Student: How does an antibody grip a largely helical surface where charged side chains sit among leucines and isoleucines, beside both ends of the chain? That is the problem posed by this bacterial DUF86 domain-containing protein.

Target: MRDYKLYLSDILESAKKILDYTKNITYDEFMLDSKTIDAVVRNLEIIGEAANKIPEKITALYPEIPWRSMIGMRNLLVHEYFGVSIKIIWETIKRDIPDLIKKIENINL

Starting antibody Fv: VH: QVQLVQSGGGLVKPGGSLRLSCAASGFTISKNIMSWIRQAPGKGLEWVSDIDPDGSSTEYADFVKGRLTISRDNVKNSMYLHMNSLRVEDTAVYYCARQGISSSVWGQGTLVTVSA VL: EIVMTQSPGTLSLSPGETATLSCRASQMIRPYLLAWYQQRRGQAPRLLIYGASDRATDTPDRFRGSGSGTDFILTISRLEPEDFAVYYCQYNGSSPITFGQGTKLEIK

Modelled complex:
Amino acid sequence: MRDYKLYLSDILESAKKILDYTKNITYDEFMLDSKTIDAVVRNLEIIGEAANKIPEKITALYPEIPWRSMIGMRNLLVHEYFGVSIKIIWETIKRDIPDLIKKIENINL
Amino acid sequence: QVQLVQSGGGLVKPGGSLRLSCAASGFTISKNIMSWIRQAPGKGLEWVSDIDPDGSSTEYADFVKGRLTISRDNVKNSMYLHMNSLRVEDTAVYYCARQGISSSVWGQGTLVTVSA
Amino acid sequence: EIVMTQSPGTLSLSPGETATLSCRASQMIRPYLLAWYQQRRGQAPRLLIYGASDRATDTPDRFRGSGSGTDFILTISRLEPEDFAVYYCQYNGSSPITFGQGTKLEIK
């Protein structure tokens, strides 16, 4: 079986969890909710880990999907724990995650 | 407007061969895993084979045991199932399909009958 | 191989009622590769639900998928005459790709 189907499903699942965990809350509430921040960060790491495992011949078919950005966010979160802005995480949740879900769902397996 | 149109099929004797064709219209198959699924009369759906977008990787159900070969021609926007050494138990409607995460496209089905 | 077992085999109901269809995997599976298909008599199968709970394009909102782990449910509320068909669950996360044996939803 093609393992990249599993990695795409991991990306989609984690992205949807992020939206679910942060629905109906404000940035001010998010900033003060360390448990939710930790859950979001872990799922952003999963997204980047899964994206990194997808073969280039597959990612090249979908240049509109931000593969490098997903991998870059994971690398940043893993290596620079205290340097990551909660505002950047929030903007990722609000701008990039909904768009990513739509783009992944348009992939034909 | 998006569709898969199948051709081929028919009646063959055990040990015989057939080639099933599946042509796409309204989309190009070059980004897609393409699949064959079969359904024996009155029975459920059974996966047969998949082929990767560039044709570099193929997978088969164990029951075909090297008798069936999937192929694709992305220039002609078509996929094929080459069937050899056919057995009575291979009698089924064969569907081609495009797999998607949130959508699927299926052909109309092609009947293959293997009978002495 | 992951075996998908559906129950019941046949479900006889009237329009307006609610159908509950079950699909059980032989081991824990990733729900985002679990799908439900509808097949009307004489037609090719049609995707209804992907990711265990997400409706495919053009799937009416009366179709609802749920479940995780090994146990998955398709619920069809306010049955319409066109809903009487055979339903298959499918797992597309392993080789071979496997379908349940089907549940026939028939009109009373």

Tutor: It has to cover the greasy parts while leaving the charges with partners or water. Every structure and outcome here is a computed prediction, with nothing measured in a lab. Numbering runs sequentially along each chain. Binder residues carry VH or VL, and all others are the target's. Each mutant is built from and compared with the incumbent, the best design so far.

Student: VH E59 holds M1 and forms a salt bridge with R2, while VL G93 grazes L6 and VL S94 grazes M1. What do VH E59Q, VL G93S and VL S94R do together?

Tutor: This mutant is predicted to bind far worse, and no reliable arrangement of the complex emerges. Losing an acid and adding an arginine near R2 may be unfavorable, but the replacements cannot be separated.

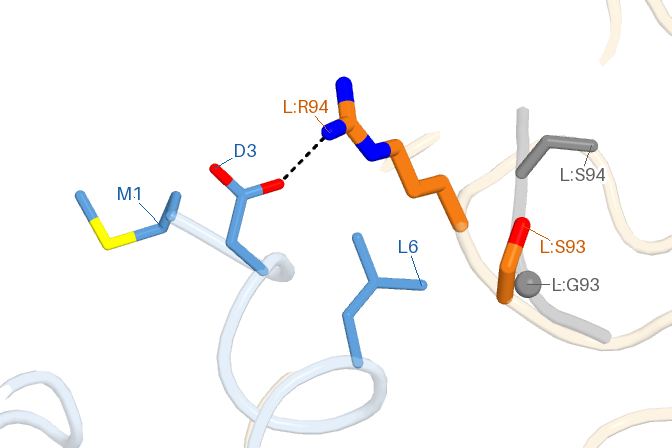
VL S94R and VL G93S near M1, D3 and L6, with old side chains gray, new ones orange and target residues blue. Here and below, any dashes link polar atoms that lie close in one sampled model; some don't hold up in repeat predictions, and the text doesn't count them.

Student: What about VH I51T, VH I101F and VL S94Y? VH I101 lies against I104 and L109 and bonds to the I107 backbone; the other two skim R2 and M1.

Tutor: Predicted binding is essentially unchanged, so the incumbent stays. VH F101 reaches L8, S9 and L12, and VL Y94 covers M1 and L6, but VH K31 releases L61. Gains and losses may cancel.

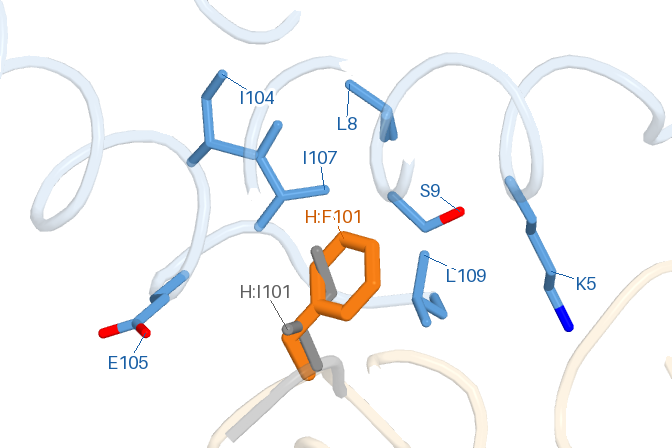
VH I101F among L8, S9, I104 and L109.

Student: VH S56 hydrogen-bonds to K57. How does VH S56Q fare?

Tutor: It is predicted to bind about as well and is not kept. Glutamine finds no lasting partner, suggesting that bond is dispensable.

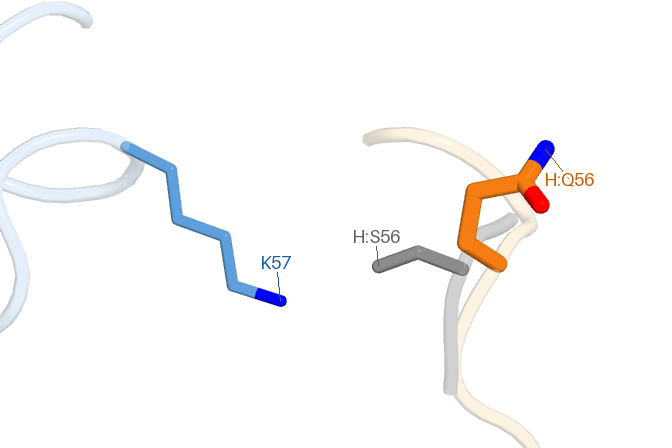
VH S56Q beside K57.

Student: And VH N32Q, where the asparagine only brushes N108?

Tutor: The prediction hardly moves, and the incumbent remains. The longer amide hydrogen-bonds to N108, without evident benefit.

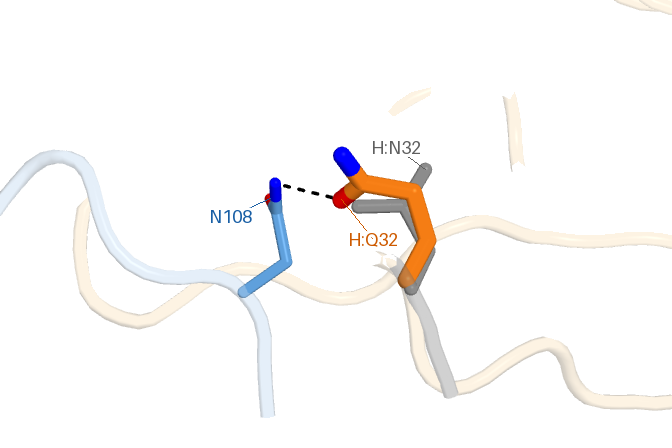
VH N32Q beside N108.

Student: VH G100 just reaches I107, N108 and L109. What happens with VH G100T?

Tutor: It is predicted to boost binding and becomes the incumbent. Threonine rests against N106, I107 and N108, while VH N32 gains a bond to N108 and VH I101 meets L8 and L12. It probably fills space left by glycine and may steady the loop.

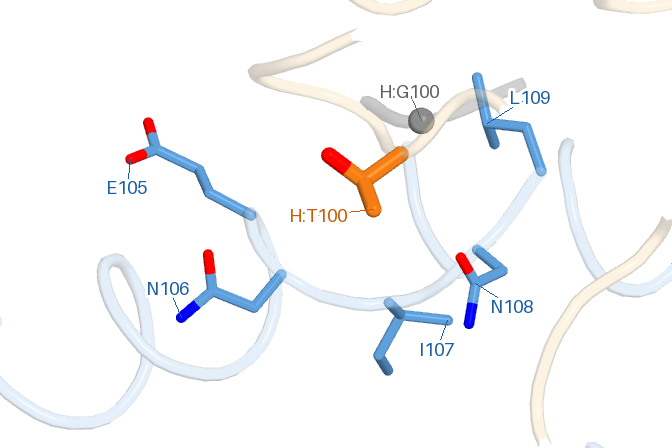
VH G100T along residues E105 to L109.

Student: VH I33 contacts Y4 and L109, VH S57 skims M1 and R2, and VL Y32 spans S9, L12, E13 and K16. What of VH I33L, VH S57D and VL Y32M?

Tutor: The mutant is predicted to bind better, and all three carry forward. VH D57 forms a salt bridge with R2, VH L33 touches R2 and L109, and VL M32 retains S9, L12 and E13. The added charge pair is a plausible reason, though no replacement is tested alone.

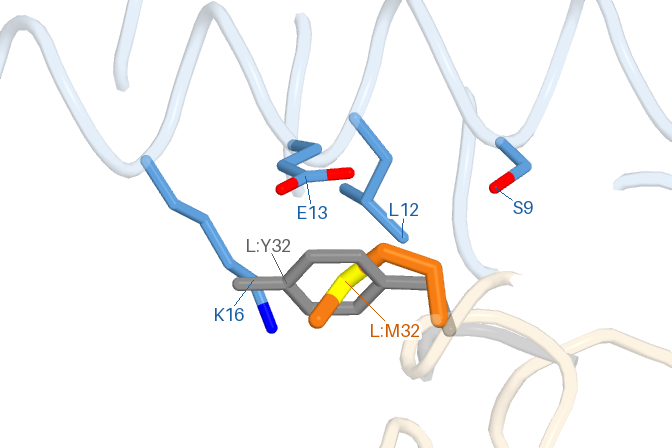
VL Y32M facing S9, L12, E13 and K16.

Student: VH Q99 bonds to L109, backbone to backbone. Does VH Q99F matter?

Tutor: Predicted binding stays level, so glutamine remains. The bond survives, as it can when no side chain takes part.

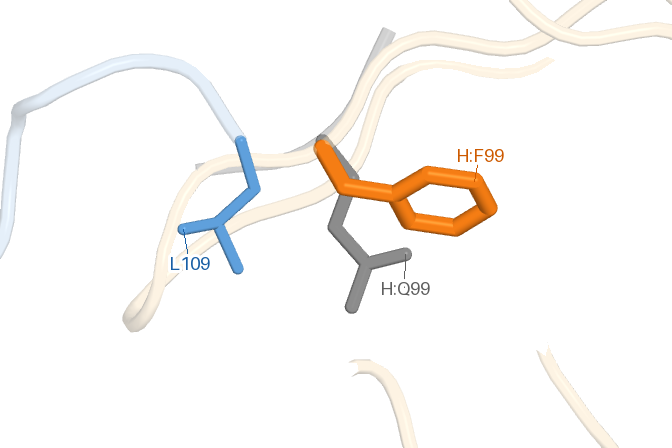
VH Q99F beside L109.

Student: Consider VL D54Y, VL N92W and VL S94L. The aspartate pairs with K16 but sits near E105, the asparagine bonds to K5 and touches L109, and the serine has no stable contact.

Tutor: Together they are predicted to diminish binding and are dropped. VL L94 reaches R2 and L6, but the aromatics merely lean on the lysines, and VH Q99 loses its L109 bond. Trading polar partners for bulk may be the cost.

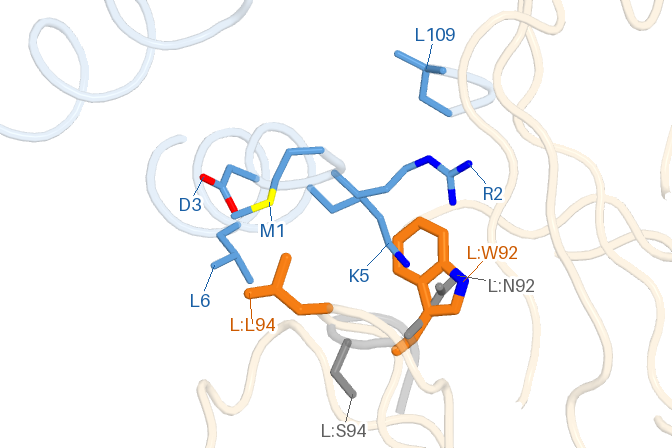
VL N92W and VL S94L near R2, K5, L6 and L109.

Student: VH G55 makes no persistent contact. What does VH G55D do?

Tutor: It is predicted to bind far worse, leaving no trustworthy pose to explain why. Perhaps this loop needs glycine's backbone freedom, or tolerates no further acid among its aspartates.

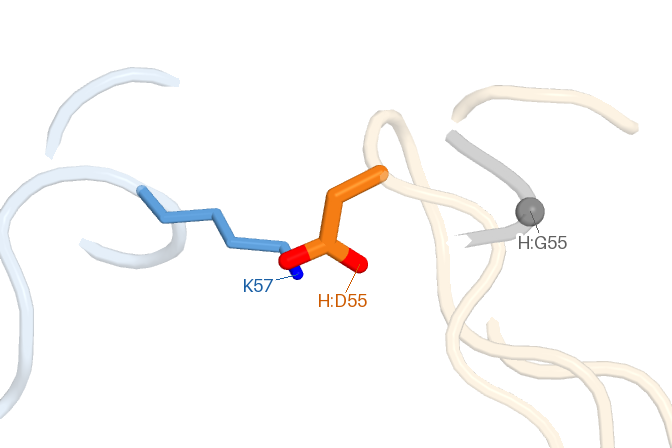
VH G55D near K57, laid onto the incumbent's pose.

Student: Neither VL I29 nor VL P96 steadily touches the target. How about VL I29V with VL P96S?

Tutor: The pair is predicted to be neutral and is left behind. Both positions remain out of steady contact, although VL M32 picks up K16.

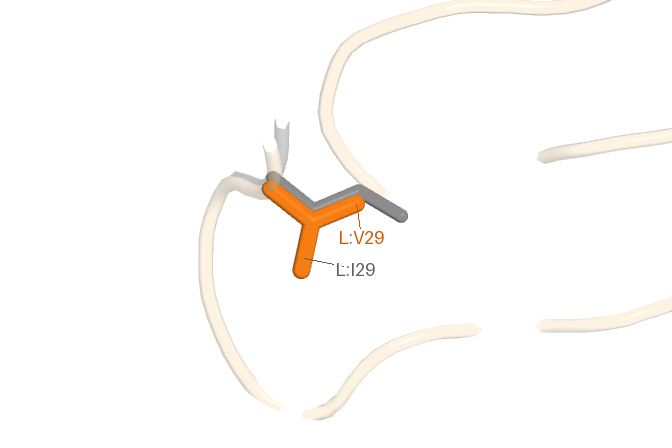
VL I29V, with no target residue close enough to draw.

Student: VH I101 nestles against L12, I104, E105 and L109, VH S102 bonds to the E105 backbone, and VL Y91 grazes L6. What follows from VH I101V, VH S102G and VL Y91V?

Tutor: They are predicted to diminish binding sharply. VH V101 no longer reaches L12, VH G102 keeps only the backbone-to-backbone bond, and VL V91 has no steady contact. Smaller side chains probably loosen the fit, though the blame cannot be apportioned.

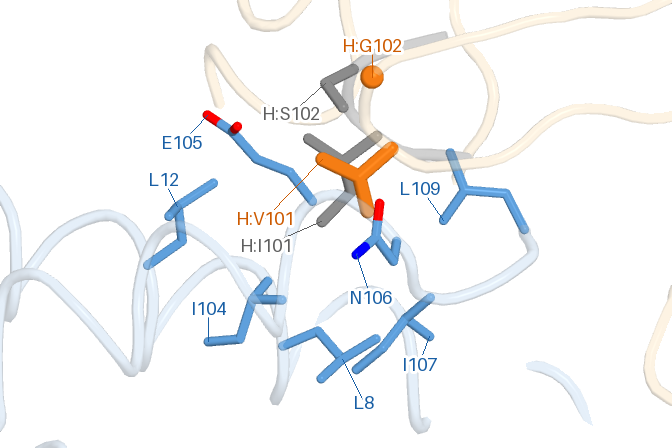
VH I101V and VH S102G near L12, I104, E105 and L109.

Student: VH D50 forms a salt bridge with R2. What about VH D50Y?

Tutor: That mutant is predicted to bind worse. Tyrosine only brushes M1, and VH L33 and VH D57 also lose R2. The aspartate seems to position that arginine for its neighbors.

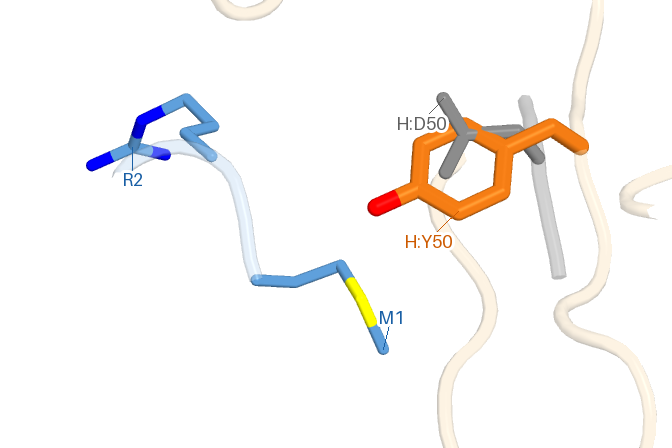
VH D50Y beside M1 and R2.

Student: And VL L33Y, where leucine sits against K5, S9 and L109?

Tutor: It is predicted to bind much worse. Tyrosine keeps those contacts and adds a bond to the K5 backbone, while VL M32 loses E13. The contacts hardly explain so large a drop; the ring may be too bulky.

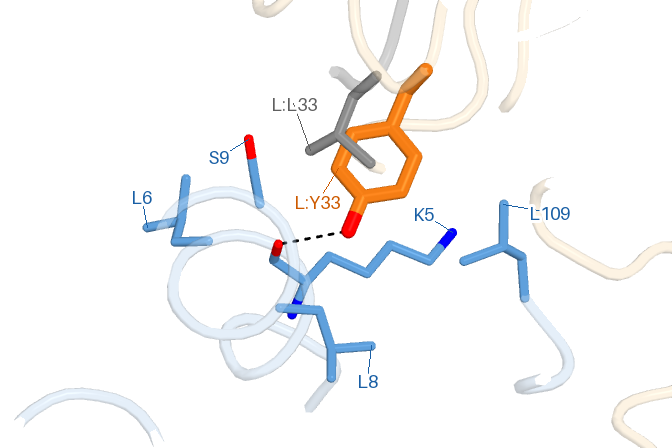
VL L33Y among K5, S9 and L109.

Student: VH T100 bonds to the E105 backbone and lines N106 to N108. VL R30 touches L6 and S9 and pairs with D10. How do VH T100K and VL R30Y fare?

Tutor: They are predicted to diminish binding, so the incumbent holds. VH K100 bonds to N106 instead of E105, and VL Y30 retains only L6. Either the lost backbone bond or the lost salt bridge could be responsible.

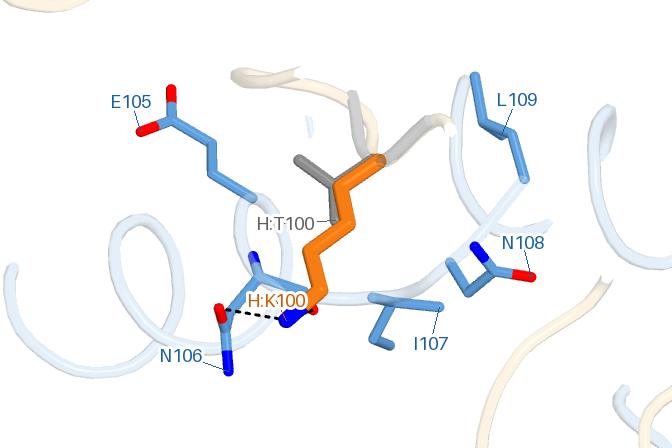
VH T100K along residues E105 to L109.

Student: What about VH L33S, VH E59M and VH I101N? The leucine touches R2 and L109, the glutamate R2, and the isoleucine L12, I104, E105 and L109.

Tutor: This combination is predicted to bind far worse. VH S33 keeps L109 and VH M59 keeps R2, but VH N101 gives up L12 and L109 while bonding to the I104 backbone. A polar amide in that greasy patch is a likely culprit, though not an isolated one.

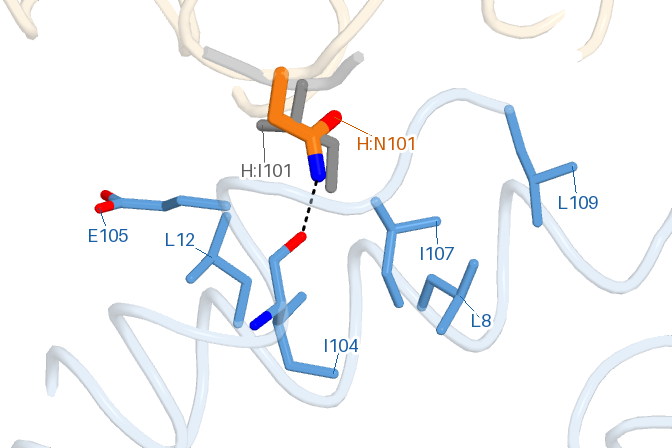
VH I101N among L8, L12, I104 and L109.

Student: VH N32 now bonds to N108, and VL P31 skims E13. What does VH N32Q do alongside VL P31K?

Tutor: The pair is predicted to boost binding, giving a new incumbent. VH Q32 still bonds to N108 and VL K31 still only skims E13, so the contacts offer little explanation. Lysine might attract E13 from a distance, but the earlier neutral result for VH N32Q comes from a different background and cannot settle the credit.

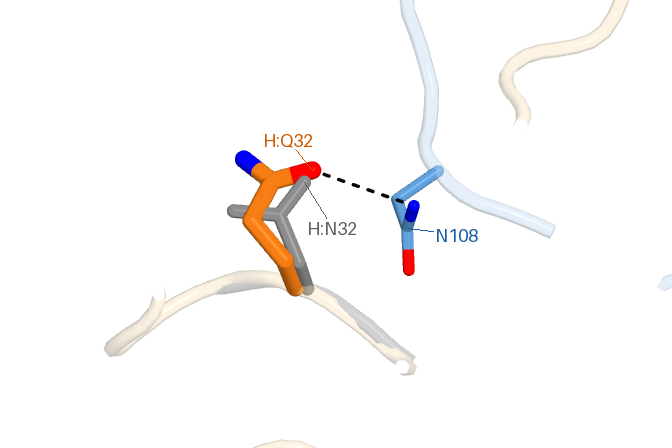
VH N32Q next to N108.

Student: VL S95 rests against M1. And VL S95N?

Tutor: No real change in binding is predicted, and serine stays. Both this position and VH E59 stop resting on M1, suggesting those contacts count for little.

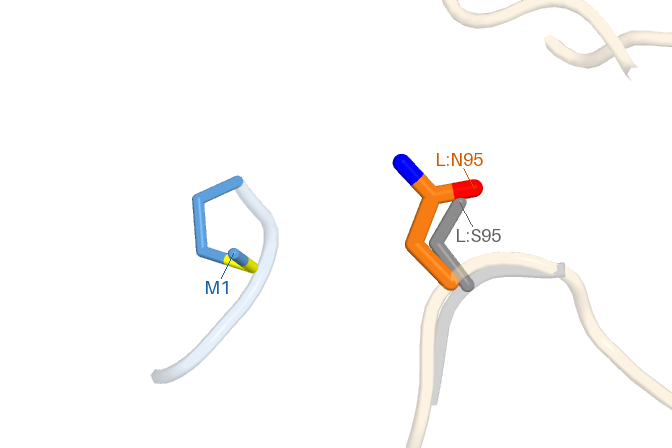
VL S95N near M1.

Student: VL Y50, in the framework, lies against E105 and hydrogen-bonds to it. What does VL Y50M do?

Tutor: It is predicted to diminish binding greatly. Methionine makes no lasting contact, and VH T100 loses its bond to the E105 backbone. Tyrosine's ring and hydroxyl probably help seat this part of the target.

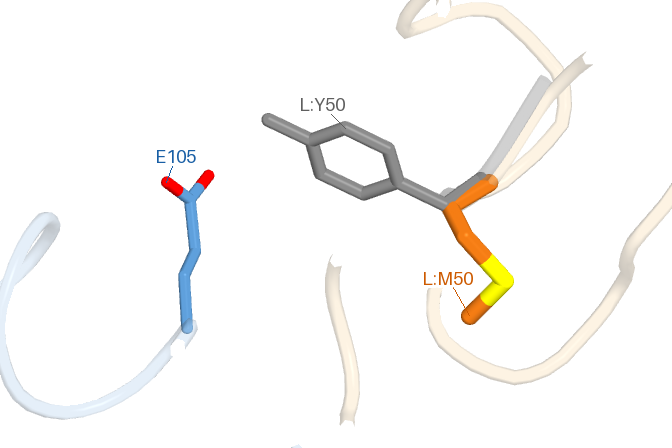
VL Y50M beside E105.

Student: Which design comes out best overall?

Tutor: The one carrying VH N32Q, VH I33L, VH S57D, VH G100T, VL P31K and VL Y32M. It is predicted to bind far better than the start, with a confidently modelled interface.

Its sequence: VH: QVQLVQSGGGLVKPGGSLRLSCAASGFTISKQLMSWIRQAPGKGLEWVSDIDPDGSDTEYADFVKGRLTISRDNVKNSMYLHMNSLRVEDTAVYYCARQTISSSVWGQGTLVTVSA VL: EIVMTQSPGTLSLSPGETATLSCRASQMIRKMLLAWYQQRRGQAPRLLIYGASDRATDTPDRFRGSGSGTDFILTISRLEPEDFAVYYCQYNGSSPITFGQGTKLEIK

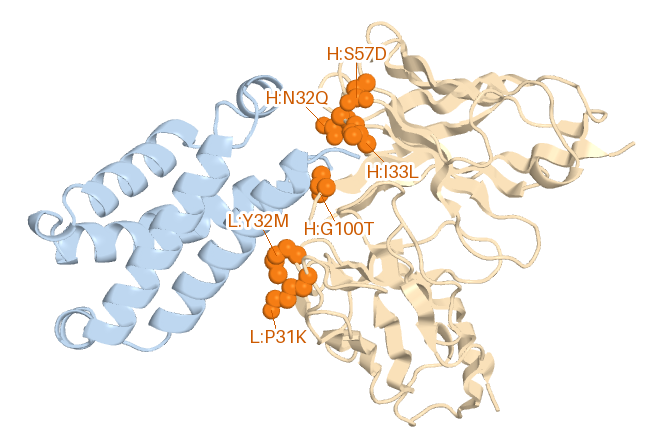
The whole final complex, target pale blue and binder pale orange, with side chains that differ from the start as orange spheres.

Student: So what does this target want from a binder?

Tutor: The predictions favor acids around R2, most clearly VH D50, joined by VH D57 and VH E59. Along the target's C-terminal stretch, they favor threonine at VH 100, a hydrophobic side chain at VH 101 large enough to reach L12, and hydrogen bonds to E105 from VL Y50 and probably VH S102. VL 33 suits leucine over tyrosine. Combined mutants suggest, less firmly, keeping VL R30, VL D54 and VL N92 as partners for D10, K16 and K5.

They argue against aspartate at VH 55, swapping charged partners for aromatics, and, more tentatively, making VH 101 smaller or polar. An extra contact alone is no assurance of better predicted binding.